The target, a MADF domain-containing protein from Endopterygota, was represented by this sequence: MEDDTAWSEEKAFCLIDAYRVREILWNPQNENYFKKNLKQDAWSEIAKLMSMTVEKCNSKIVSLLSSYRREKLKEKKSKGTGKGASETYISRWFAYDALKFLDDRNTPRKRKNTVWIIL

The starting design was an 80-residue minibinder: MSIAELEAEIDRLKSRLEGLLDRIMYYEAAESAGSGSAGSAAARAVISRILKRLYRRYHRLQRRLSRLEREKREIEKKSQ

The site combined target helices, bearing K36, K39, N58, L65 and R69, with loops bearing P28, Y33, F34 and the stretch from R105 to P108. The binder's first helix met both helices and loops, while its second lay mainly against the loops. All structures and binding outcomes described here were computed predictions, not measurements.

The first mutant combined D22K and E31M in the first helix, where D22 had formed a salt bridge with target R69 and E31 another with target K36. Predicted affinity fell sharply, and the binder could not be placed reliably. A lysine facing an arginine was probably repelled, though the loss of the acid at 31 may also have contributed.

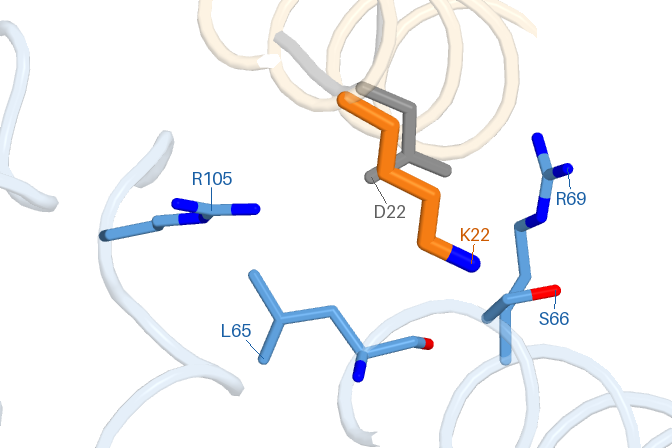
D22K laid onto the earlier design's pose near target R69 and R105, with the old side chain gray, the new one orange and target residues blue. Dashes in these pictures mark polar contacts in a single prediction; the text counts only contacts that most of the models share.

D11N and E18K altered the same helix. D11 had grazed target K76, while E18 had paired with target R105 and hydrogen-bonded to target N106. The result was a large predicted loss, with no dependable binding geometry. Charge reversal beside the arginine was a plausible cause.

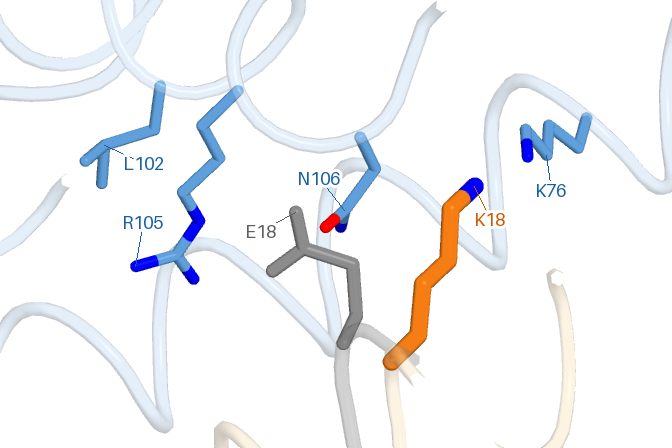
E18K beside target R105 and N106.

E18Y, L21R, L51E and H59I came together. Alongside E18, L21 had nestled against target P28, Y33 and R105; on the second helix, L51 had brushed target K36 and H59 had lacked a steady partner. Predicted affinity dropped steeply, and no trustworthy complex emerged. Removing an acid and adding an arginine beside target R105 probably made that region repulsive.

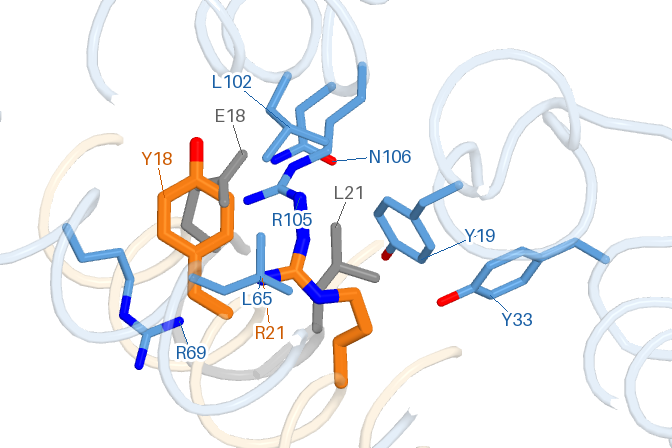
L21R and E18Y near target Y33, R69, R105 and N106.

The next mutant joined L21W, at that same leucine, to Y55P, H59W and Q62E in the second helix. Y55 had rested on target F34, and Q62 had hydrogen-bonded to the backbone of target N106. The predicted loss was large. W21 hydrogen-bonded to target Y33, and P55 and W59 touched target F34, but E62 only skimmed target Q29 and binder E18 lost its salt bridge and hydrogen bond. The bulk of W21 may have displaced the first helix, and proline may have distorted the second.

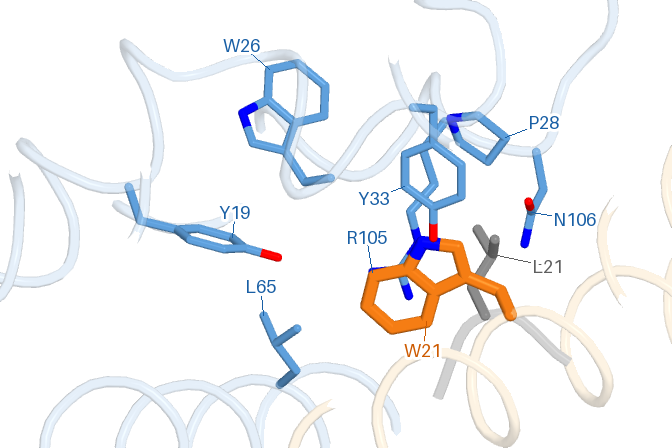
L21W among target P28, Y33, L65 and R105.

L17Q, L51A, L65M and E69K followed. L17, on the first helix, had lain against target N106, and L65 and E69, on the second, against target P108. Predicted affinity fell. Q17 gained a hydrogen bond to target N106, but binder E18 and Q62 lost theirs, and the other new side chains found no steady partners. A looser hold on this target loop was the likely cost.

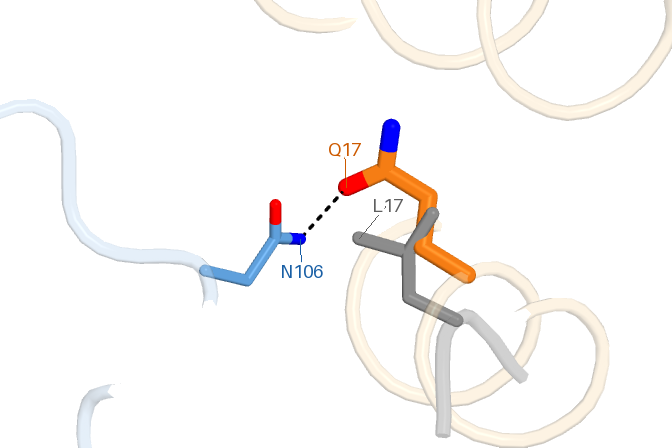
L17Q next to target N106.

E18Q removed the charge facing target R105 and was accompanied by A29L, S32L and S66W. A29 had touched target N58, S32 had hydrogen-bonded to target Q40, and S66 had just reached target P108. A large predicted loss followed. The bulkier residues met the same partners, but Q18 offered target R105 a hydrogen bond in place of a salt bridge, and binder Q62 and L65 lost their loop contacts. The neutral amide may have been a poor substitute for the acid, or the added bulk may have shifted the binder.

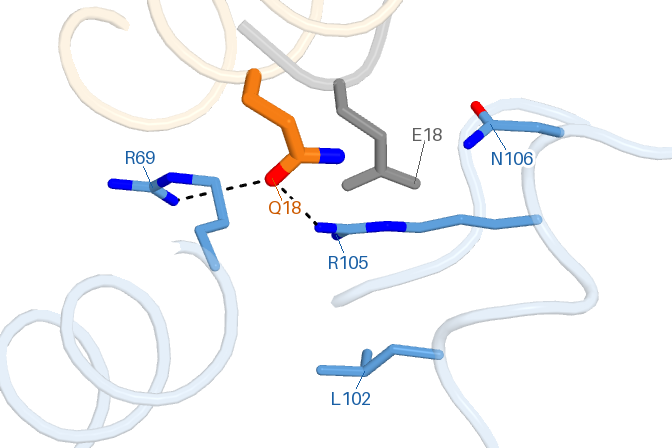
E18Q with target R69, R105 and N106.

In the mutant carrying E31M, R56E, L65I and S66A, the contacts at stake were the salt bridge to target K36 and those of binder L65 and S66 with target P108; R56 had made no steady contact. Predicted affinity fell a long way. None of the new residues engaged the target consistently, and binder E18 lost its bridge to target R105. Weakening both ends of the interface may have unsettled its middle.

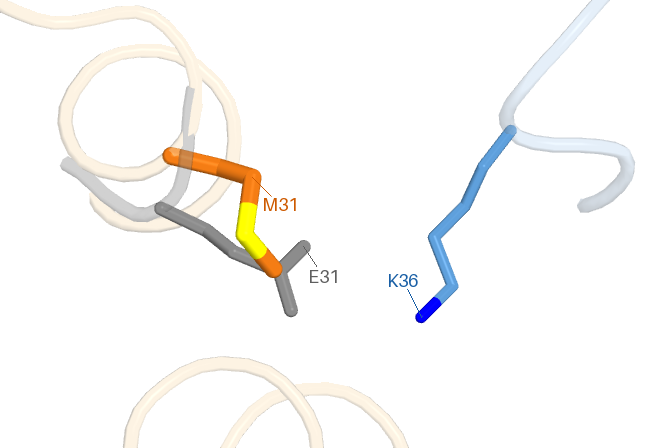
E31M opposite target K36.

E31Q and L65M again changed residues that had met target K36 and P108. This brought a predicted loss, and the starting design remained the incumbent. Q31 touched target K36 without a salt bridge, M65 moved to target N106, and binder E69 left target P108. Either the missing charge or the reduced contact with the proline could have been responsible.

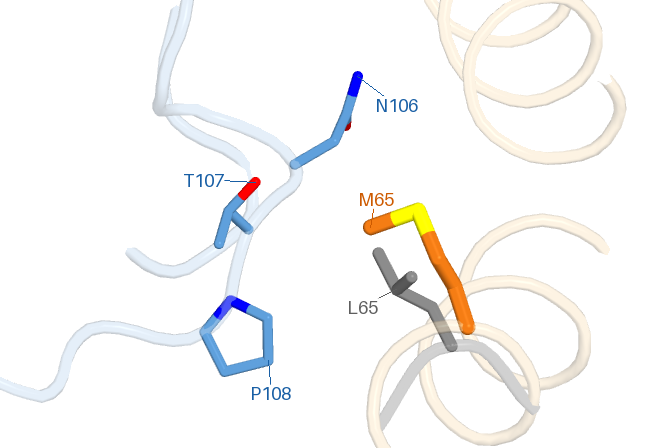
L65M beside target N106, T107 and P108.

D11E, S15E, M25E and H59K were tried next. M25 had sat among the hydrophobic target residues Y19, W43, I61, V62 and L65, whereas D11 had scarcely reached target K76, and S15 and H59 had lacked steady partners. Predicted affinity rose, and this mutant became the incumbent. E11 and E15 both formed salt bridges with target K76, E25 stayed against target L65 while bridging to target R69 and R105, and K59 lay on target F34. Better charge pairing apparently outweighed the hydrophobic contacts given up, although no single substitution could be credited.

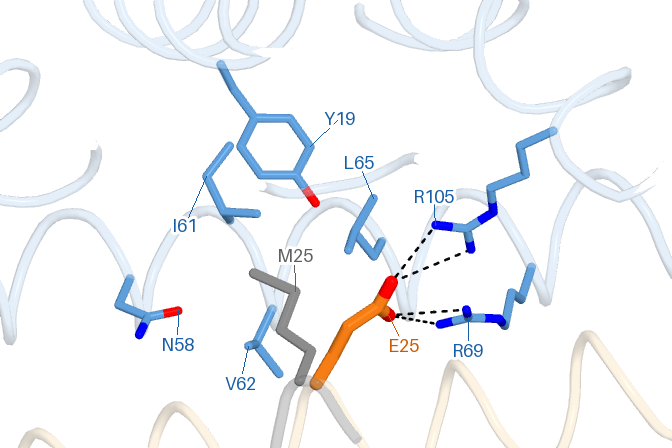
M25E among target Y19, V62, L65, R69 and R105.

On this background came E18K, G36D, L51Y and Q62M. E18 now bridged to both target R69 and R105, and Q62 still bonded to the backbone of target N106; L51 lightly touched target K36, and G36, in the binder's loop, had no steady partner. The predicted loss was severe, leaving the binder's position uncertain. A lysine facing two arginines was the likeliest difficulty.

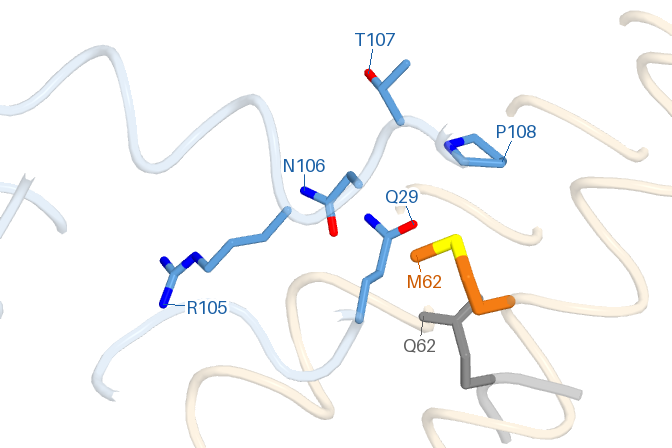
Q62M near target Q29, N106 and P108.

K14L and Q62F replaced side chains that had hydrogen-bonded to target T107 and N106, respectively. Predicted affinity was about unchanged, and the incumbent stayed. L14 leaned on target N106 and F62 on target Q29 and P108, but binder E18 and Y58 lost their hydrogen bonds to that asparagine. New nonpolar contact may have roughly offset the lost polar bonds.

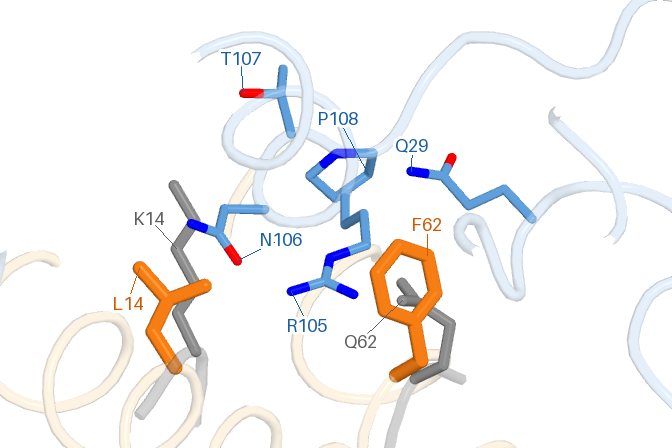
Q62F and K14L with target Q29, N106, T107 and P108.

E28I, A29I, E31R and G36V altered the end of the first helix and the adjoining loop. E28 and E31 had paired with target K39 and K36, and A29 had made glancing contact with target N58 and V62. Predicted affinity plunged, and the complex could not be modelled with confidence. Both target lysines were deprived of their acidic partners, and the new arginine probably added repulsion.

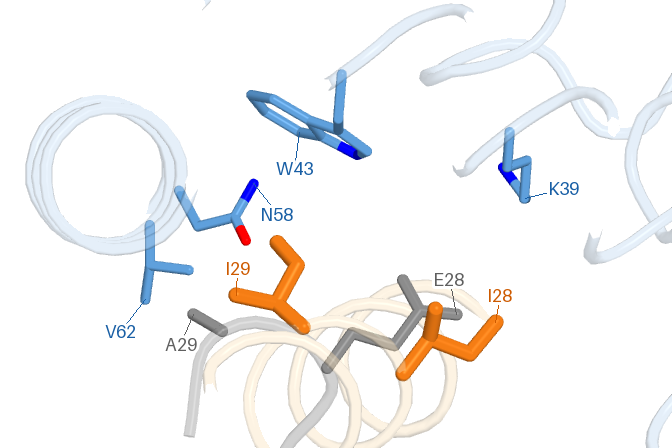
A29I and E28I near target K39, N58 and V62.

D22A was then paired with Q62F, replacing the aspartate that bridged to target R69 and the glutamine bonded to the backbone of target N106. The outcome was a predicted gain, and both substitutions passed into the incumbent. A22 still touched target R69, binder E18 gained packing contact with that arginine, and F62 lay against target Q29, N106 and P108. With binder E18 and E25 already paired to the arginine, D22 may have been dispensable, while the phenyl ring offered the proline a suitable flat surface. Neither substitution was tested alone.

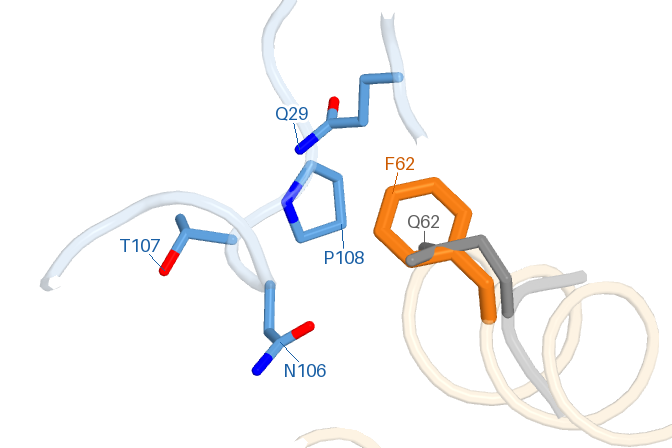
Q62F among target Q29, N106 and P108.

S48D and S66K changed two serines of the second helix, the former without a steady contact and the latter at the edge of target P108. Predicted affinity hardly moved, and neither was kept. D48 formed a salt bridge with target K36 and K66 rested on target P108. The contacts did not explain the lack of benefit.

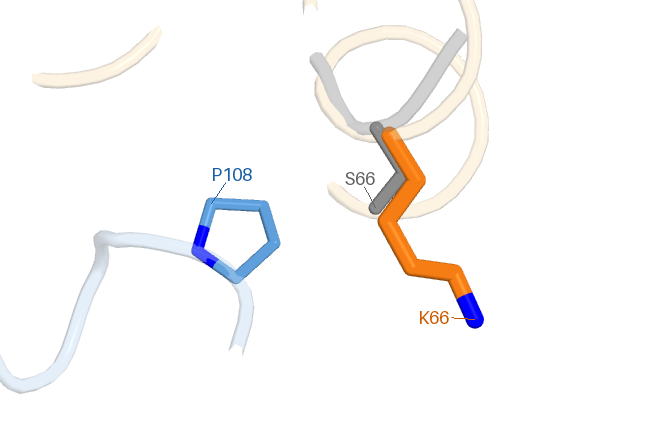
S66K beside target P108.

S66K reappeared with Y26L, at a first-helix tyrosine that had only grazed target V62. There was no appreciable predicted gain or loss, so the incumbent stood. L26 was just as marginal and K66 again met target P108, suggesting that both positions were peripheral.

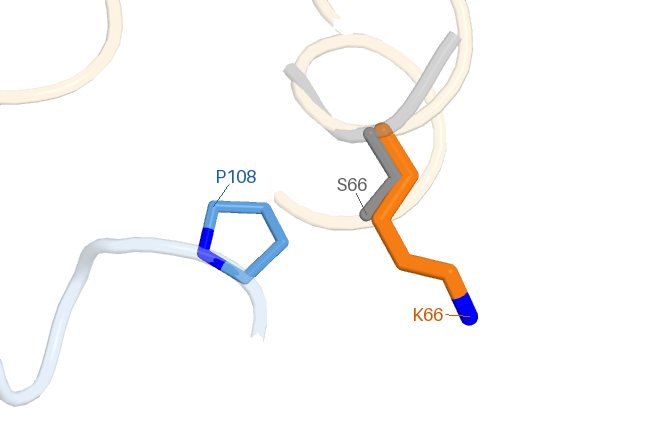
S66K and target P108 in the mutant that also carried Y26L.

K14Y, L17V, E18R and E69A all changed residues that met one target loop: K14 at T107, L17 at N106, E18 at R105 and N106, and E69 at P108. Predicted affinity fell heavily, with no reliable bound arrangement. An arginine at binder position 18 would probably have been repelled by target R69 and R105, though the other substitutions could have added to the loss.

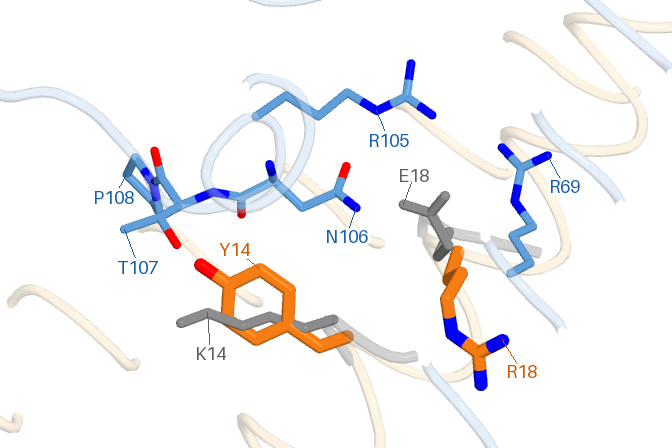
E18R and K14Y laid onto the earlier design's pose near target R69, R105 and T107.

S32I and G34A lay where the first helix ran into the loop. S32 had brushed target V54, E55 and N58, and G34 had made no lasting contact. Predicted affinity stayed about level, and the pair was not carried forward. I32 settled against those target residues, but binder A29 and A33 lost touch with target N58 and E55, so one patch of contact seemed to replace another.

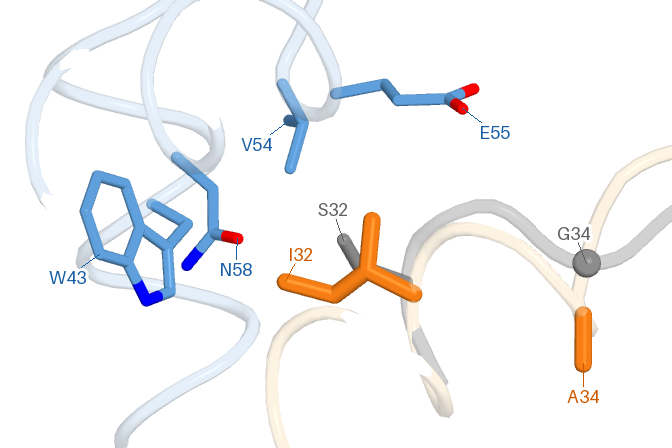
S32I and G34A with target V54, E55 and N58.

Another mutant combined E11D, E28P, K59A and F62L. The glutamates had bridged to target K76 and K39, K59 had rested on target F34, and F62 had met target Q29, N106 and P108. The predicted loss was large, and no credible placement was found. Proline removed a charge and may have disrupted the first helix, while the other, smaller side chains may have fallen short of their partners.

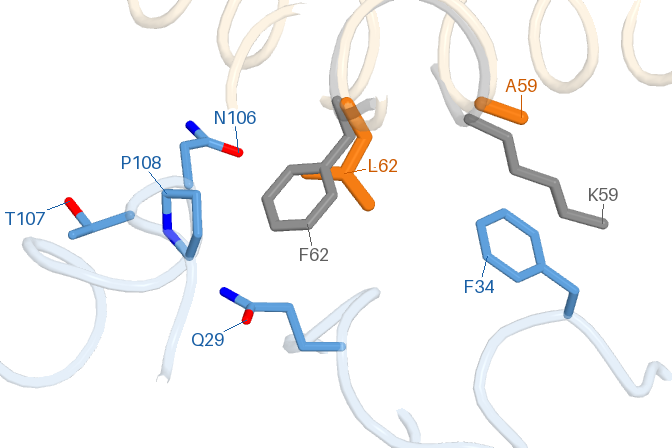
F62L and K59A laid onto the earlier design's pose near target Q29, F34 and P108.

S66K, at the fringe of target P108, was also combined with R73E, at a second-helix position without a steady partner. Predicted affinity remained much the same, and the incumbent was retained. K66 lay on the proline and E73 bridged to target K110. Such an outlying ion pair may have been too exposed to water to contribute much.

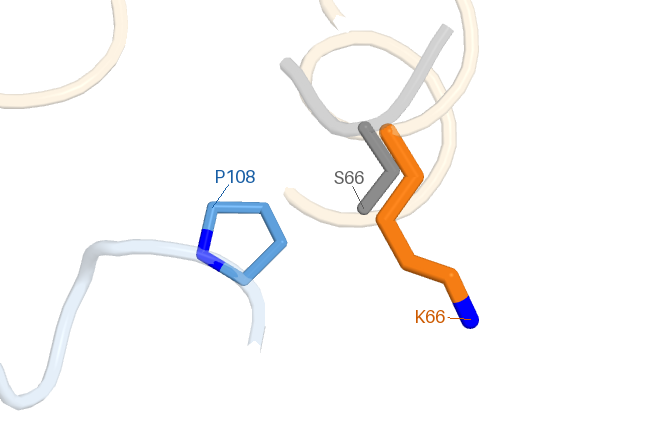
S66K next to target P108 in the mutant that also carried R73E.

The best design overall carried D11E, S15E, D22A, M25E, H59K and Q62F. It had a confidently modelled interface and a large predicted gain in affinity over the start. Its sequence was: MSIAELEAEIERLKERLEGLLARIEYYEAAESAGSGSAGSAAARAVISRILKRLYRRYKRLFRRLSRLEREKREIEKKSQ

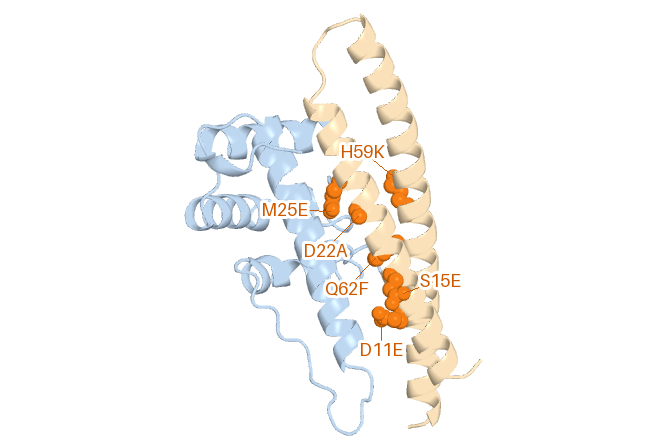
The whole final complex, with the target pale blue, the binder pale orange and the side chains that differ from the start as orange spheres.

The predictions favored a first helix that presented acids to the target's basic residues: E11 and E15 to target K76, E18 and E25 to target R69 and R105, E28 to target K39, and E31 to target K36. Every mutant that replaced binder E18, E28 or E31 lost predicted affinity, though always in company with other substitutions. Among these acids, the favored design kept leucines at 17 and 21 against the target loops and K14 hydrogen-bonded to target T107. Alanine sufficed at 22 with E25 present.

On the second helix, the predictions favored aromatic rings and long side chains laid against the target loops: Y55 and K59 on target F34, Y58 on target P28 with a hydrogen bond to target N106, and F62, L65 and E69 around target P108. Extra contacts from binder positions 32, 48, 66 and 73 brought no evident predicted benefit. The combinations to avoid were those that put positive charge at binder positions 18, 21, 22 or 31, removed the acids at 18, 28 or 31, loosened the hold on the target loop from R105 to P108, or introduced proline into either helix.